# Editing a nanobody against an LpdD-like protein

The surface this nanobody covers is mostly helical, with acidic side chains running alongside a tryptophan, small alanines and a few basic residues. It belongs to the LpdD-like chaperone-like domain-containing protein of Paenibacillus sp. CAA11. Every structure here is computed, and every effect on binding is an estimate that has not been tested by experiment.

Target sequence: MSRFEDLKLEVHQVGQDMLFLLTGGKSHIGAATTAYLTDGVVHVHTSSVPGHKEYTLTAELARKAASALGTTVTVIMGIHYDHLGMDDIEEIAWRTAELMNGYLMN

Starting nanobody, 118 residues: QVQLQESGGGLVQPGGSLRLSCIASGRGINIGAAGWFRQVPGKERTFVSGIILNIGELYYVNSVKGRFTISRDRAKNTVYLQMNSLKPEDTAVYYCAAWDLNTKKKYWGQGTQVTVSS

Predicted complex (target, then binder):
């Protein structure tokens, strides 16, 4: 099967706010995004480790989660796989969106 | 339980087109995401295209962008892959996969053969 089947989402509550942890492969943190609402507008702040580009996904996922839940969220991505190509990055994007959407729609 | 059935494969010449269908059936179906994978003998299945059904987000690997289009028909519980400008390297067994929101599980079809040859 796909080498990305070990991607998983862990969800933790911080009061009424949420923390989402996406992990896969030789997990070590590459990025985190906090999203929050002010006057109905979602704002994001991203911290990333230099040289890690999968982190662009945390901003999109955090924005979606904050908008859907109406609360502050932080999305952390600890994903590391050797020898990623552009096709692999697209699969990871789809799989992580699938995991977040699955949580939010339930 | 969800069951997936692919159809639409076959033999075509380079430059030709095929439309694959993936029909989902079962009690209490609520598919949140679907995708197409392909497999060449002796190799692992590889991602081709995916969709997040409730928001309509589309994903394509670079080698098929501009040639393949993923779509859905919600009334028929069907996901499609329109494959245009087919190349010999697109030859594979194509599998659909779907994530069911109720069971939180991924399901696979049995595959349909696509052969692109002169």
């Amino acid at each position: 099967m796909s080498r990305f089947e070990d991607l998983k989402l862990e969800v933790h509550q911080v009061g009424q706010d949420m923390l989402f942890l996406l992990t896969g492969g030789k997990s070590h943190i590459g990025a985190a995004t906090t999203a929050y609402l002010t006057d109905g507008v979602v704002h994001v702040h991203t911290s990333s480790v230099p040289g890690h580009k999968e982190y662009t996904l945390t901003a999109e996922l955090a924005r979606k989660a904050a908008s859907a839940l109406g609360t502050t969220v932080t999305v952390i991505m600890g994903i590391h796989y050797d020898h990623l190509g552009m096709d692999d990055i697209e699969e990871i994007a789809w799989r992580t969106a699938e995991l977040m959407n699955g949580y939010l729609m339930n | 339980q969800v069951q997936l059935q692919e159809s639409g494969g076959g033999l075509v010449q380079p430059g030709g087109s095929l439309r694959l269908s993936c029909i989902a059936s079962g009690r209490g179906i609520n598919i949140g995401a679907a995708g197409w994978f392909r497999q060449v003998p002796g190799k692992e299945r590889t991602f081709v295209s995916g969709i997040i059904l409730n928001i309509g987000e589309l994903y394509y690997v670079n080698s098929v962008k501009g040639r393949f289009t993923i779509s859905r028909d919600r009334a028929k519980n069907t996901v499609y892959l329109q494959m245009n400008s087919l190349k010999p390297e697109d030859t594979a067994v194509y599998y659909c996969a779907a994530w069911d929101l109720n069971t939180k599980k991924k399901y696979w079809g049995q595959g349909t053969q696509v052969t692109v040859s002169s």

Numbering runs sequentially along each chain and does not follow an antibody scheme. At the start, the nanobody's framework lies against target Asp87, Glu90, Glu91 and Trp94, while its three variable loops, CDR1 to CDR3, extend the footprint toward target Glu98, Asn101 and Met105. Each candidate is a script-chosen variant of the parent sequence, meaning the best design so far, and is compared with it. Edits always refer to the binder.

1. Our model estimates that Trp99Tyr/Lys106Leu greatly diminishes binding. In the parent's CDR3, Trp99 rests against target Glu98, and Lys106 sits near the like-charged target Arg95. The edits shrink the ring and remove the charge, but the candidate has no reliable pose, so neither can be singled out. The starting design remains the parent sequence.

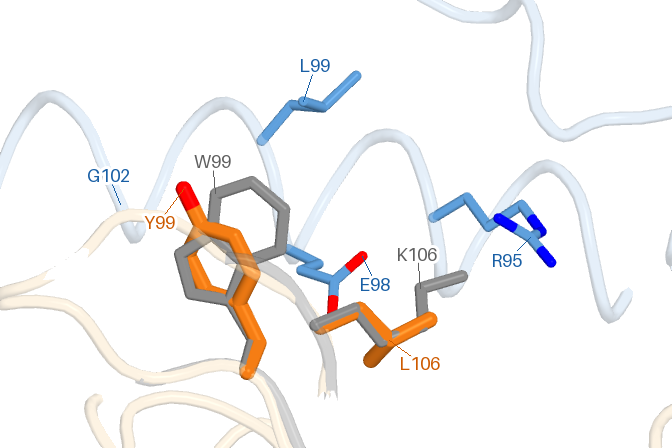
Trp99Tyr/Lys106Leu laid onto the parent's pose near target Arg95, Glu98, Leu99 and Gly102, with old side chains gray, new ones orange and target residues blue. These views use one predicted model apiece and draw its polar contacts as dashes; the text goes by what most predictions agree on, which may be fewer bonds.

2. For Ile55Ala/Tyr59Thr, the predicted direction of binding is sharply downward. Both edits shorten CDR2 side chains. Binder Ile55 only grazes target Lys64, whereas Tyr59 lies across target Glu90, Ala93 and Trp94. Losing that broad ring is the likelier cause, though the edits come together and the new contacts cannot be resolved. Both are dropped.

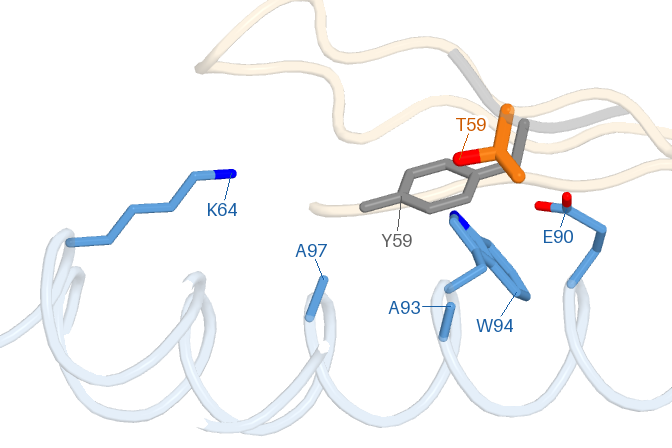
Tyr59Thr with target Lys64, Glu90, Ala93, Trp94 and Ala97.

3. With Gly50Ser/Leu58Asn, modeled binding suffers badly. In the parent's CDR2, Gly50 brushes target Trp94 and Leu58 has no lasting contact. Glycine has no side chain and permits unusual backbone angles, so even serine might crowd or strain this spot. With paired edits and no trustworthy pose, that is only a possibility. The parent sequence stands.

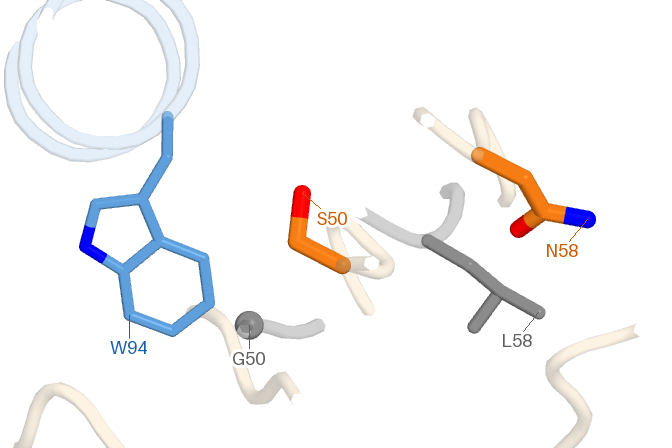
Gly50Ser/Leu58Asn with target Trp94.

4. Ala33Ser is flagged as a predicted affinity gain. This CDR1 alanine sits against target Glu98. Serine preserves that contact and adds a hydrogen bond to the same residue, plausibly because its hydroxyl offers the glutamate a partner while taking up little extra room. The candidate becomes the parent sequence.

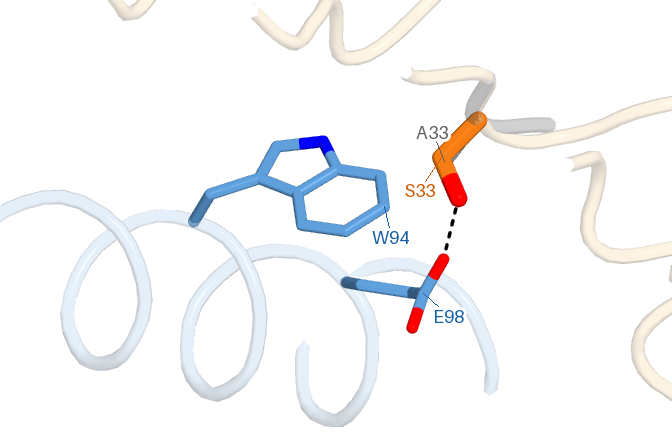
Ala33Ser with target Trp94 and Glu98.

5. By our model's estimate, Tyr59Asn weakens binding greatly. Here the binder's tyrosine is changed alone, and no dependable pose remains. Its ring covers target Glu90, Ala93 and Trp94 in the parent, and a short polar amide is probably a poor substitute against an alanine and a tryptophan. The tyrosine stays.

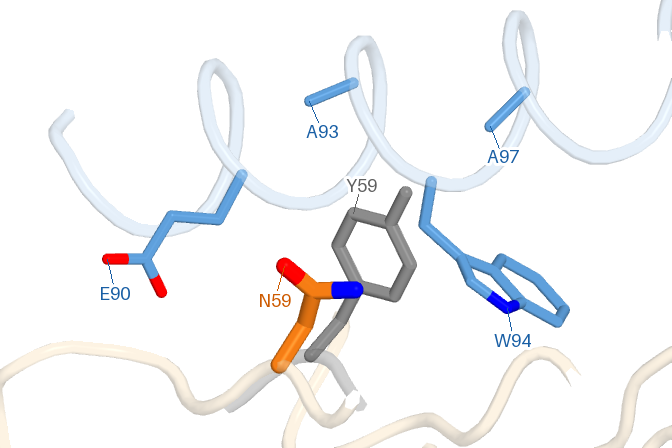
Tyr59Asn with target Glu90, Ala93, Trp94 and Ala97.

6. For Lys104Gln/Lys106Arg, the computed direction of binding is upward. CDR3 position 104 only skims target Asn106, before and after. Position 106 remains near the positive target Arg95, but as arginine it also forms a salt bridge with target Glu98. Arginine's longer reach and broad charged tip offer a reasonable explanation, although neither edit is tested alone. Both join Ser33 in the parent sequence.

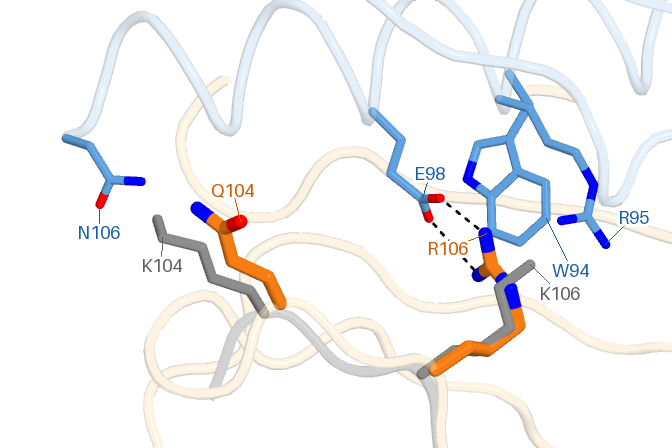
Lys104Gln/Lys106Arg with target Trp94, Arg95, Glu98 and Asn106.

7. As for Asn54Phe, predicted binding is essentially unaffected. The CDR2 asparagine hydrogen-bonds to target Asn101 and leans on target Met105. Phenylalanine keeps only the methionine contact, while binder Leu101 loses its own contact with that methionine. A hydrophobic ring beside a hydrophobic partner may offset these losses. The edit is not kept.

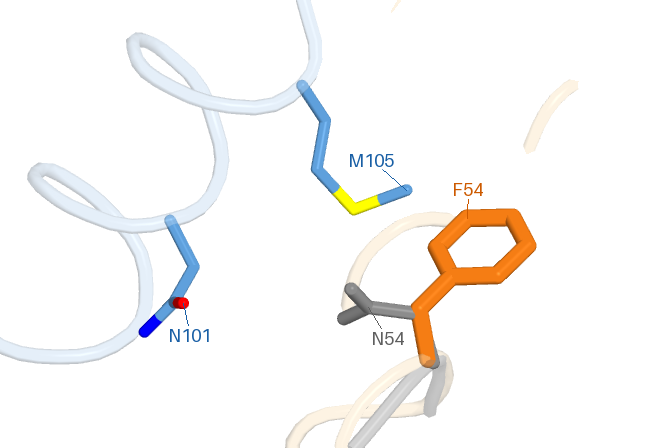
Asn54Phe with target Asn101 and Met105.

8. Leu53Trp/Gln104Arg is flagged as a large predicted affinity loss. Binder Leu53 in CDR2 has no persistent target contact, and Gln104 in CDR3 hardly reaches target Asn106. The edits add bulk and positive charge, and the candidate cannot be placed with confidence. The old contacts do not explain this result. Neither edit goes forward.

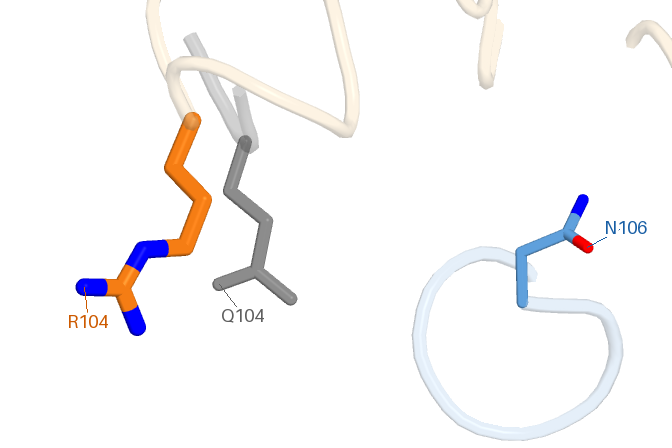
Gln104Arg with target Asn106.

9. Our model estimates that Gly50Pro/Arg106Asn sharply reduces binding. Proline constrains the binder's backbone beside target Trp94, while neutral asparagine cannot reproduce the arginine's salt bridge to target Glu98. Either could be costly, and no credible pose is available to separate them. The parent sequence is unchanged.

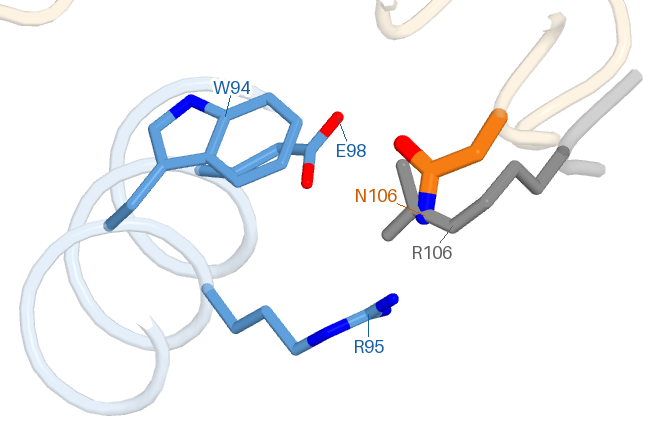
Arg106Asn with target Trp94, Arg95 and Glu98.

10. For Asn54Val, predicted binding moves in neither direction. Like phenylalanine, valine gives up the hydrogen bond to target Asn101 and stays against target Met105. Similar outcomes from such different sizes suggest that this bond is dispensable when a hydrophobic side chain meets the methionine. The parent keeps Asn54.

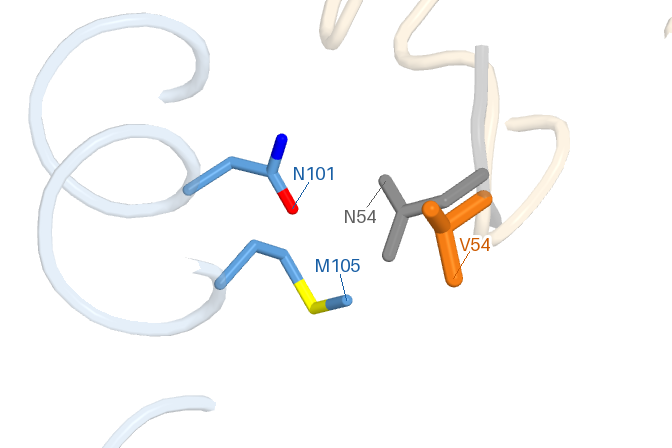
Asn54Val with target Asn101 and Met105.

11. With Tyr59Leu, modeled binding suffers. Leucine still meets target Glu90 and Trp94 but no longer Ala93. Elsewhere, binder Ser33, Phe37 and Phe47 lose their packing against target Glu98, Trp94 and Glu90, respectively. Binder Ser33 now touches target Trp94, and binder Glu44 settles against target Arg3 and hydrogen-bonds to its backbone. The setback is milder than with asparagine, suggesting that hydrophobic bulk replaces part of what the flat ring provides. The edit is dropped.

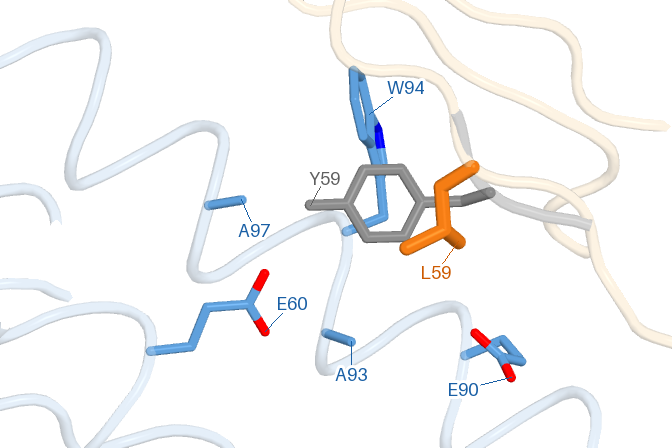
Tyr59Leu with target Glu60, Glu90, Ala93, Trp94 and Ala97.

12. Gly50Pro/Ile51Leu draws a flag for a steep loss of predicted affinity. Both CDR2 residues lightly touch target Trp94 in the parent, and the candidate's pose is too uncertain to read. Proline is the more drastic substitution and so the natural suspect, but leucine's different branching could also matter. The parent sequence stays.

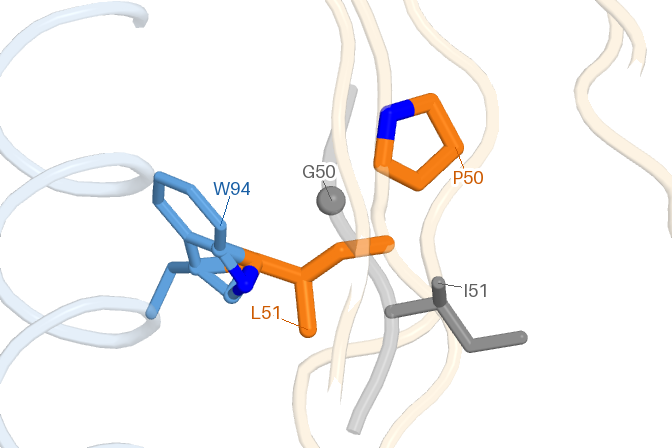
Gly50Pro/Ile51Leu with target Trp94.

13. Our model estimates that Ile29Val/Asn102Arg leaves binding about the same. Binder positions 29 in CDR1 and 102 in CDR3 make no sustained contact with the target in either version. Trimming one side chain and charging the other apparently matters little here, and neither edit is adopted.

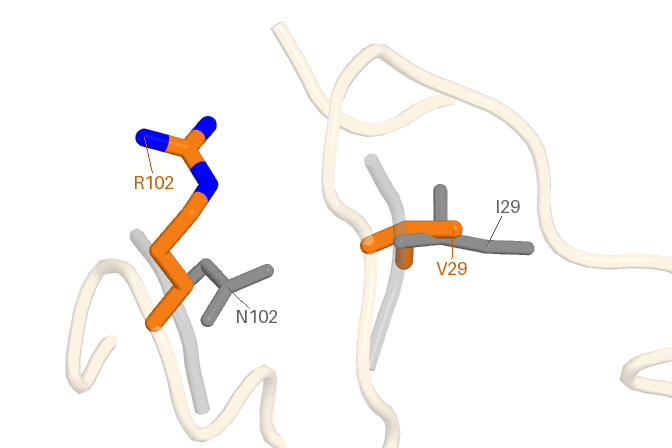
Ile29Val/Asn102Arg, with no target residue near enough to draw.

14. For Trp99Arg/Gln104Lys, the predicted direction of binding is steeply downward, with no reliable pose. Binder position 104, at the fringe near target Asn106, simply regains its starting lysine. Suspicion therefore leans toward position 99, where a flexible charged chain replaces the ring lying against target Glu98, though the pair leaves this unproven. A nearby glutamate does not guarantee that a positive charge will help. Both edits are discarded.

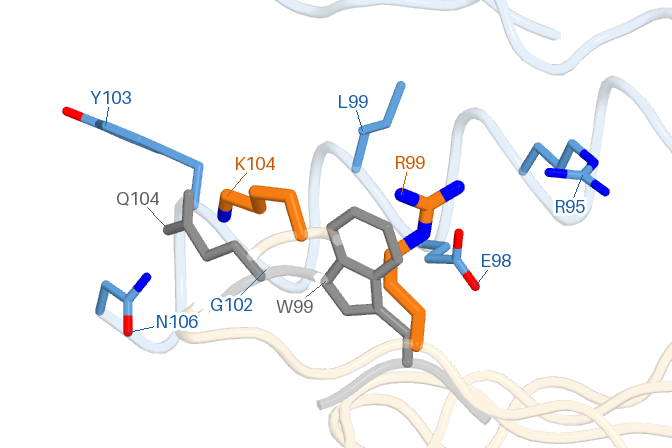
Trp99Arg/Gln104Lys laid onto the parent's pose near target Arg95, Glu98, Leu99, Gly102, Tyr103 and Asn106.

15. In the case of Asn54Ile/Trp99His, computed binding is largely unaffected. Isoleucine keeps the contact with target Met105 and loses the hydrogen bond to target Asn101. Histidine takes over the tryptophan's contact with target Glu98, so a smaller ring can apparently serve. That may not hold for every ring, since tyrosine here was part of the first candidate's large predicted loss. The parent sequence is retained.

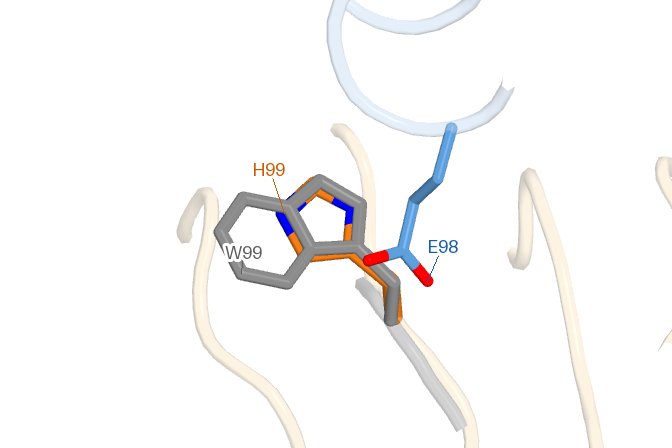
Trp99His with target Glu98.

16. Glu57Lys/Leu58Ile is flagged as making little difference to predicted affinity. Binder Glu57 in CDR2 forms a salt bridge with target Lys64 while sitting near the like-charged target Glu60. Lysine bridges to that glutamate instead, which suggests that this mixed patch can accommodate either charge. Binder position 58 loses a faint contact with target Glu90, and binder Ser33 gains a hydrogen bond to target Trp94. The edits are not carried forward.

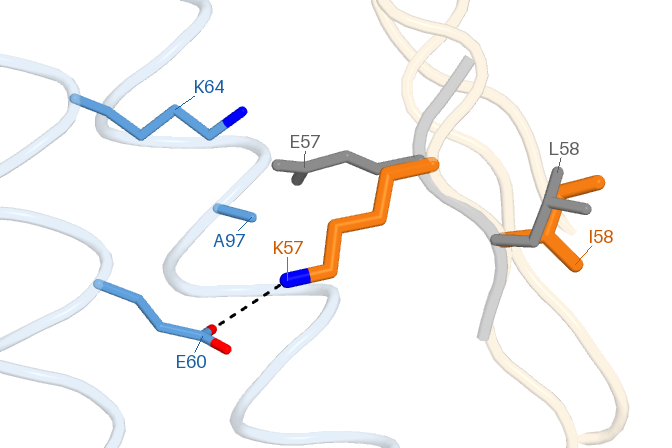
Glu57Lys/Leu58Ile with target Glu60, Lys64 and Ala97.

17. By our model's estimate, Gly50Pro/Ile52Leu diminishes binding severely, leaving no convincing pose. Binder Ile52 nestles against target Ala97, Glu98 and Asn101, a fit that leucine might disturb. Proline beside target Trp94 is also the common element in three large predicted losses, though it always comes with another edit. The parent sequence holds.

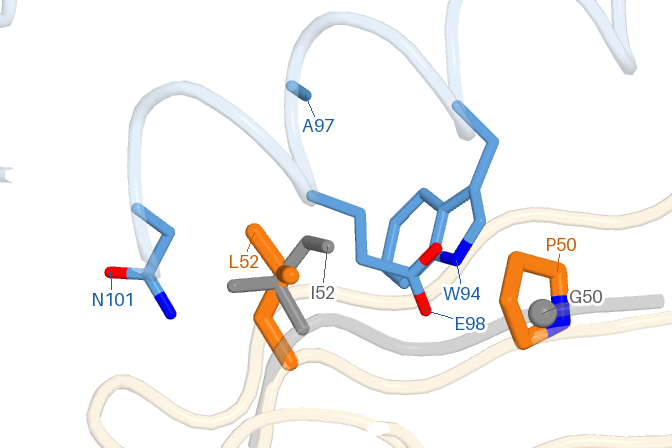
Gly50Pro/Ile52Leu with target Trp94, Ala97, Glu98 and Asn101.

18. For Ser33Ala, modeled binding shows no clear movement. Restoring alanine removes the hydrogen bond to target Glu98 but preserves the packing. This is surprising, given the predicted gain from serine in candidate 4. One possibility is that binder Arg106, which now also engages that glutamate, makes the hydroxyl less important. Serine remains in the parent sequence.

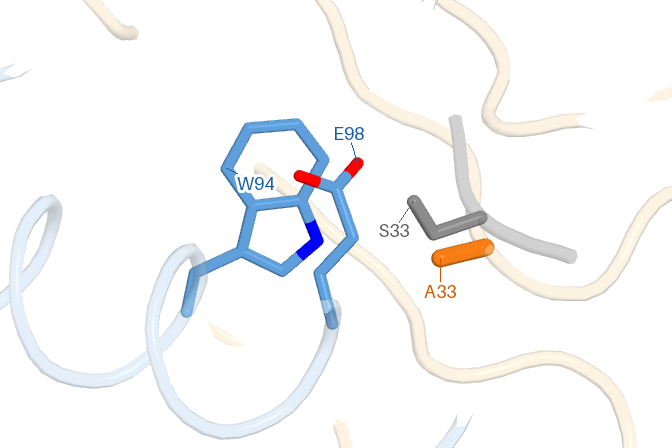
Ser33Ala with target Trp94 and Glu98.

19. With Ala34Val, predicted binding is much the same. Alanine and valine at this CDR1 position both make only glancing contact with target Trp94. Binder Ile52 picks up a contact with that tryptophan, but with no evident benefit, and the edit is left out.

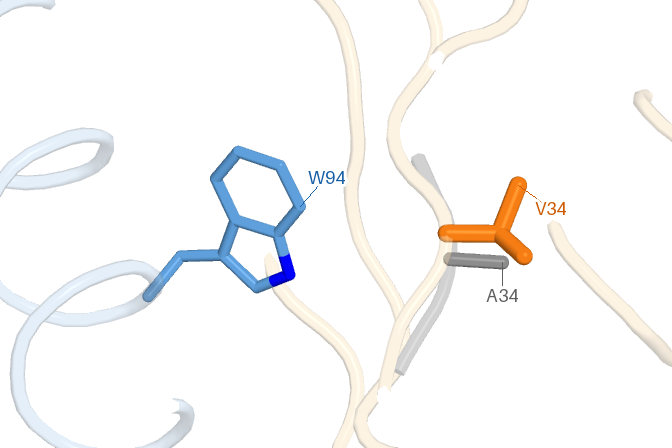
Ala34Val with target Trp94.

The best design overall is candidate 6, which carries Ala33Ser/Lys104Gln/Lys106Arg. It is predicted to bind far better than the starting nanobody, and its interface is modeled with confidence.

Final sequence: QVQLQESGGGLVQPGGSLRLSCIASGRGINIGSAGWFRQVPGKERTFVSGIILNIGELYYVNSVKGRFTISRDRAKNTVYLQMNSLKPEDTAVYYCAAWDLNTQKRYWGQGTQVTVSS

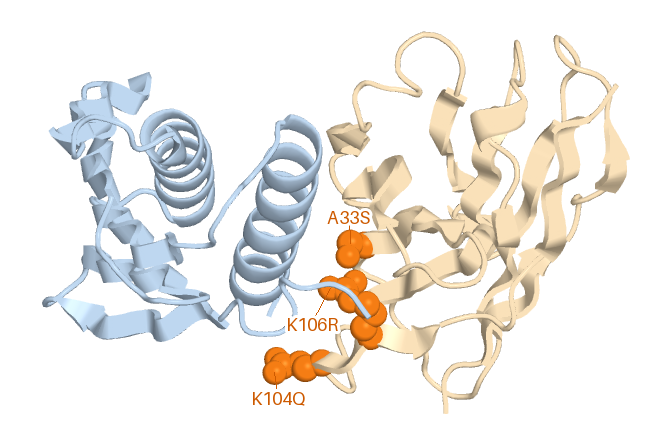
The whole final complex, with the target pale blue, the binder pale orange and the side chains that differ from the start as orange spheres.

The predictions favor a binder that covers target Trp94 and its neighbors with aromatic side chains. Binder Tyr59 has the clearest support, since leucine there lowers predicted binding and asparagine lowers it greatly. Framework Phe37 and Phe47 meet the same patch, and binder residues 60 to 62 add packing and backbone hydrogen bonds around target Asp87 and Glu90, although these positions are never edited.

Around target Glu98, the favored arrangement combines close packing from binder Ile52 and Trp99 with polar partners, namely Ser33 and Arg106. Serine appears dispensable in the final design, and histidine is tolerated at position 99 in one pairing. Other binder positions are more forgiving: 54 accepts asparagine or several hydrophobic residues against target Met105, and 57 finds a salt bridge with either charge.

The predictions argue most directly against replacing binder Tyr59 with a smaller, nonaromatic residue. On the weaker evidence of paired edits, they also discourage replacing Gly50, removing the positive charge at 106, putting arginine or tyrosine at 99, and combining Leu53Trp with Gln104Arg.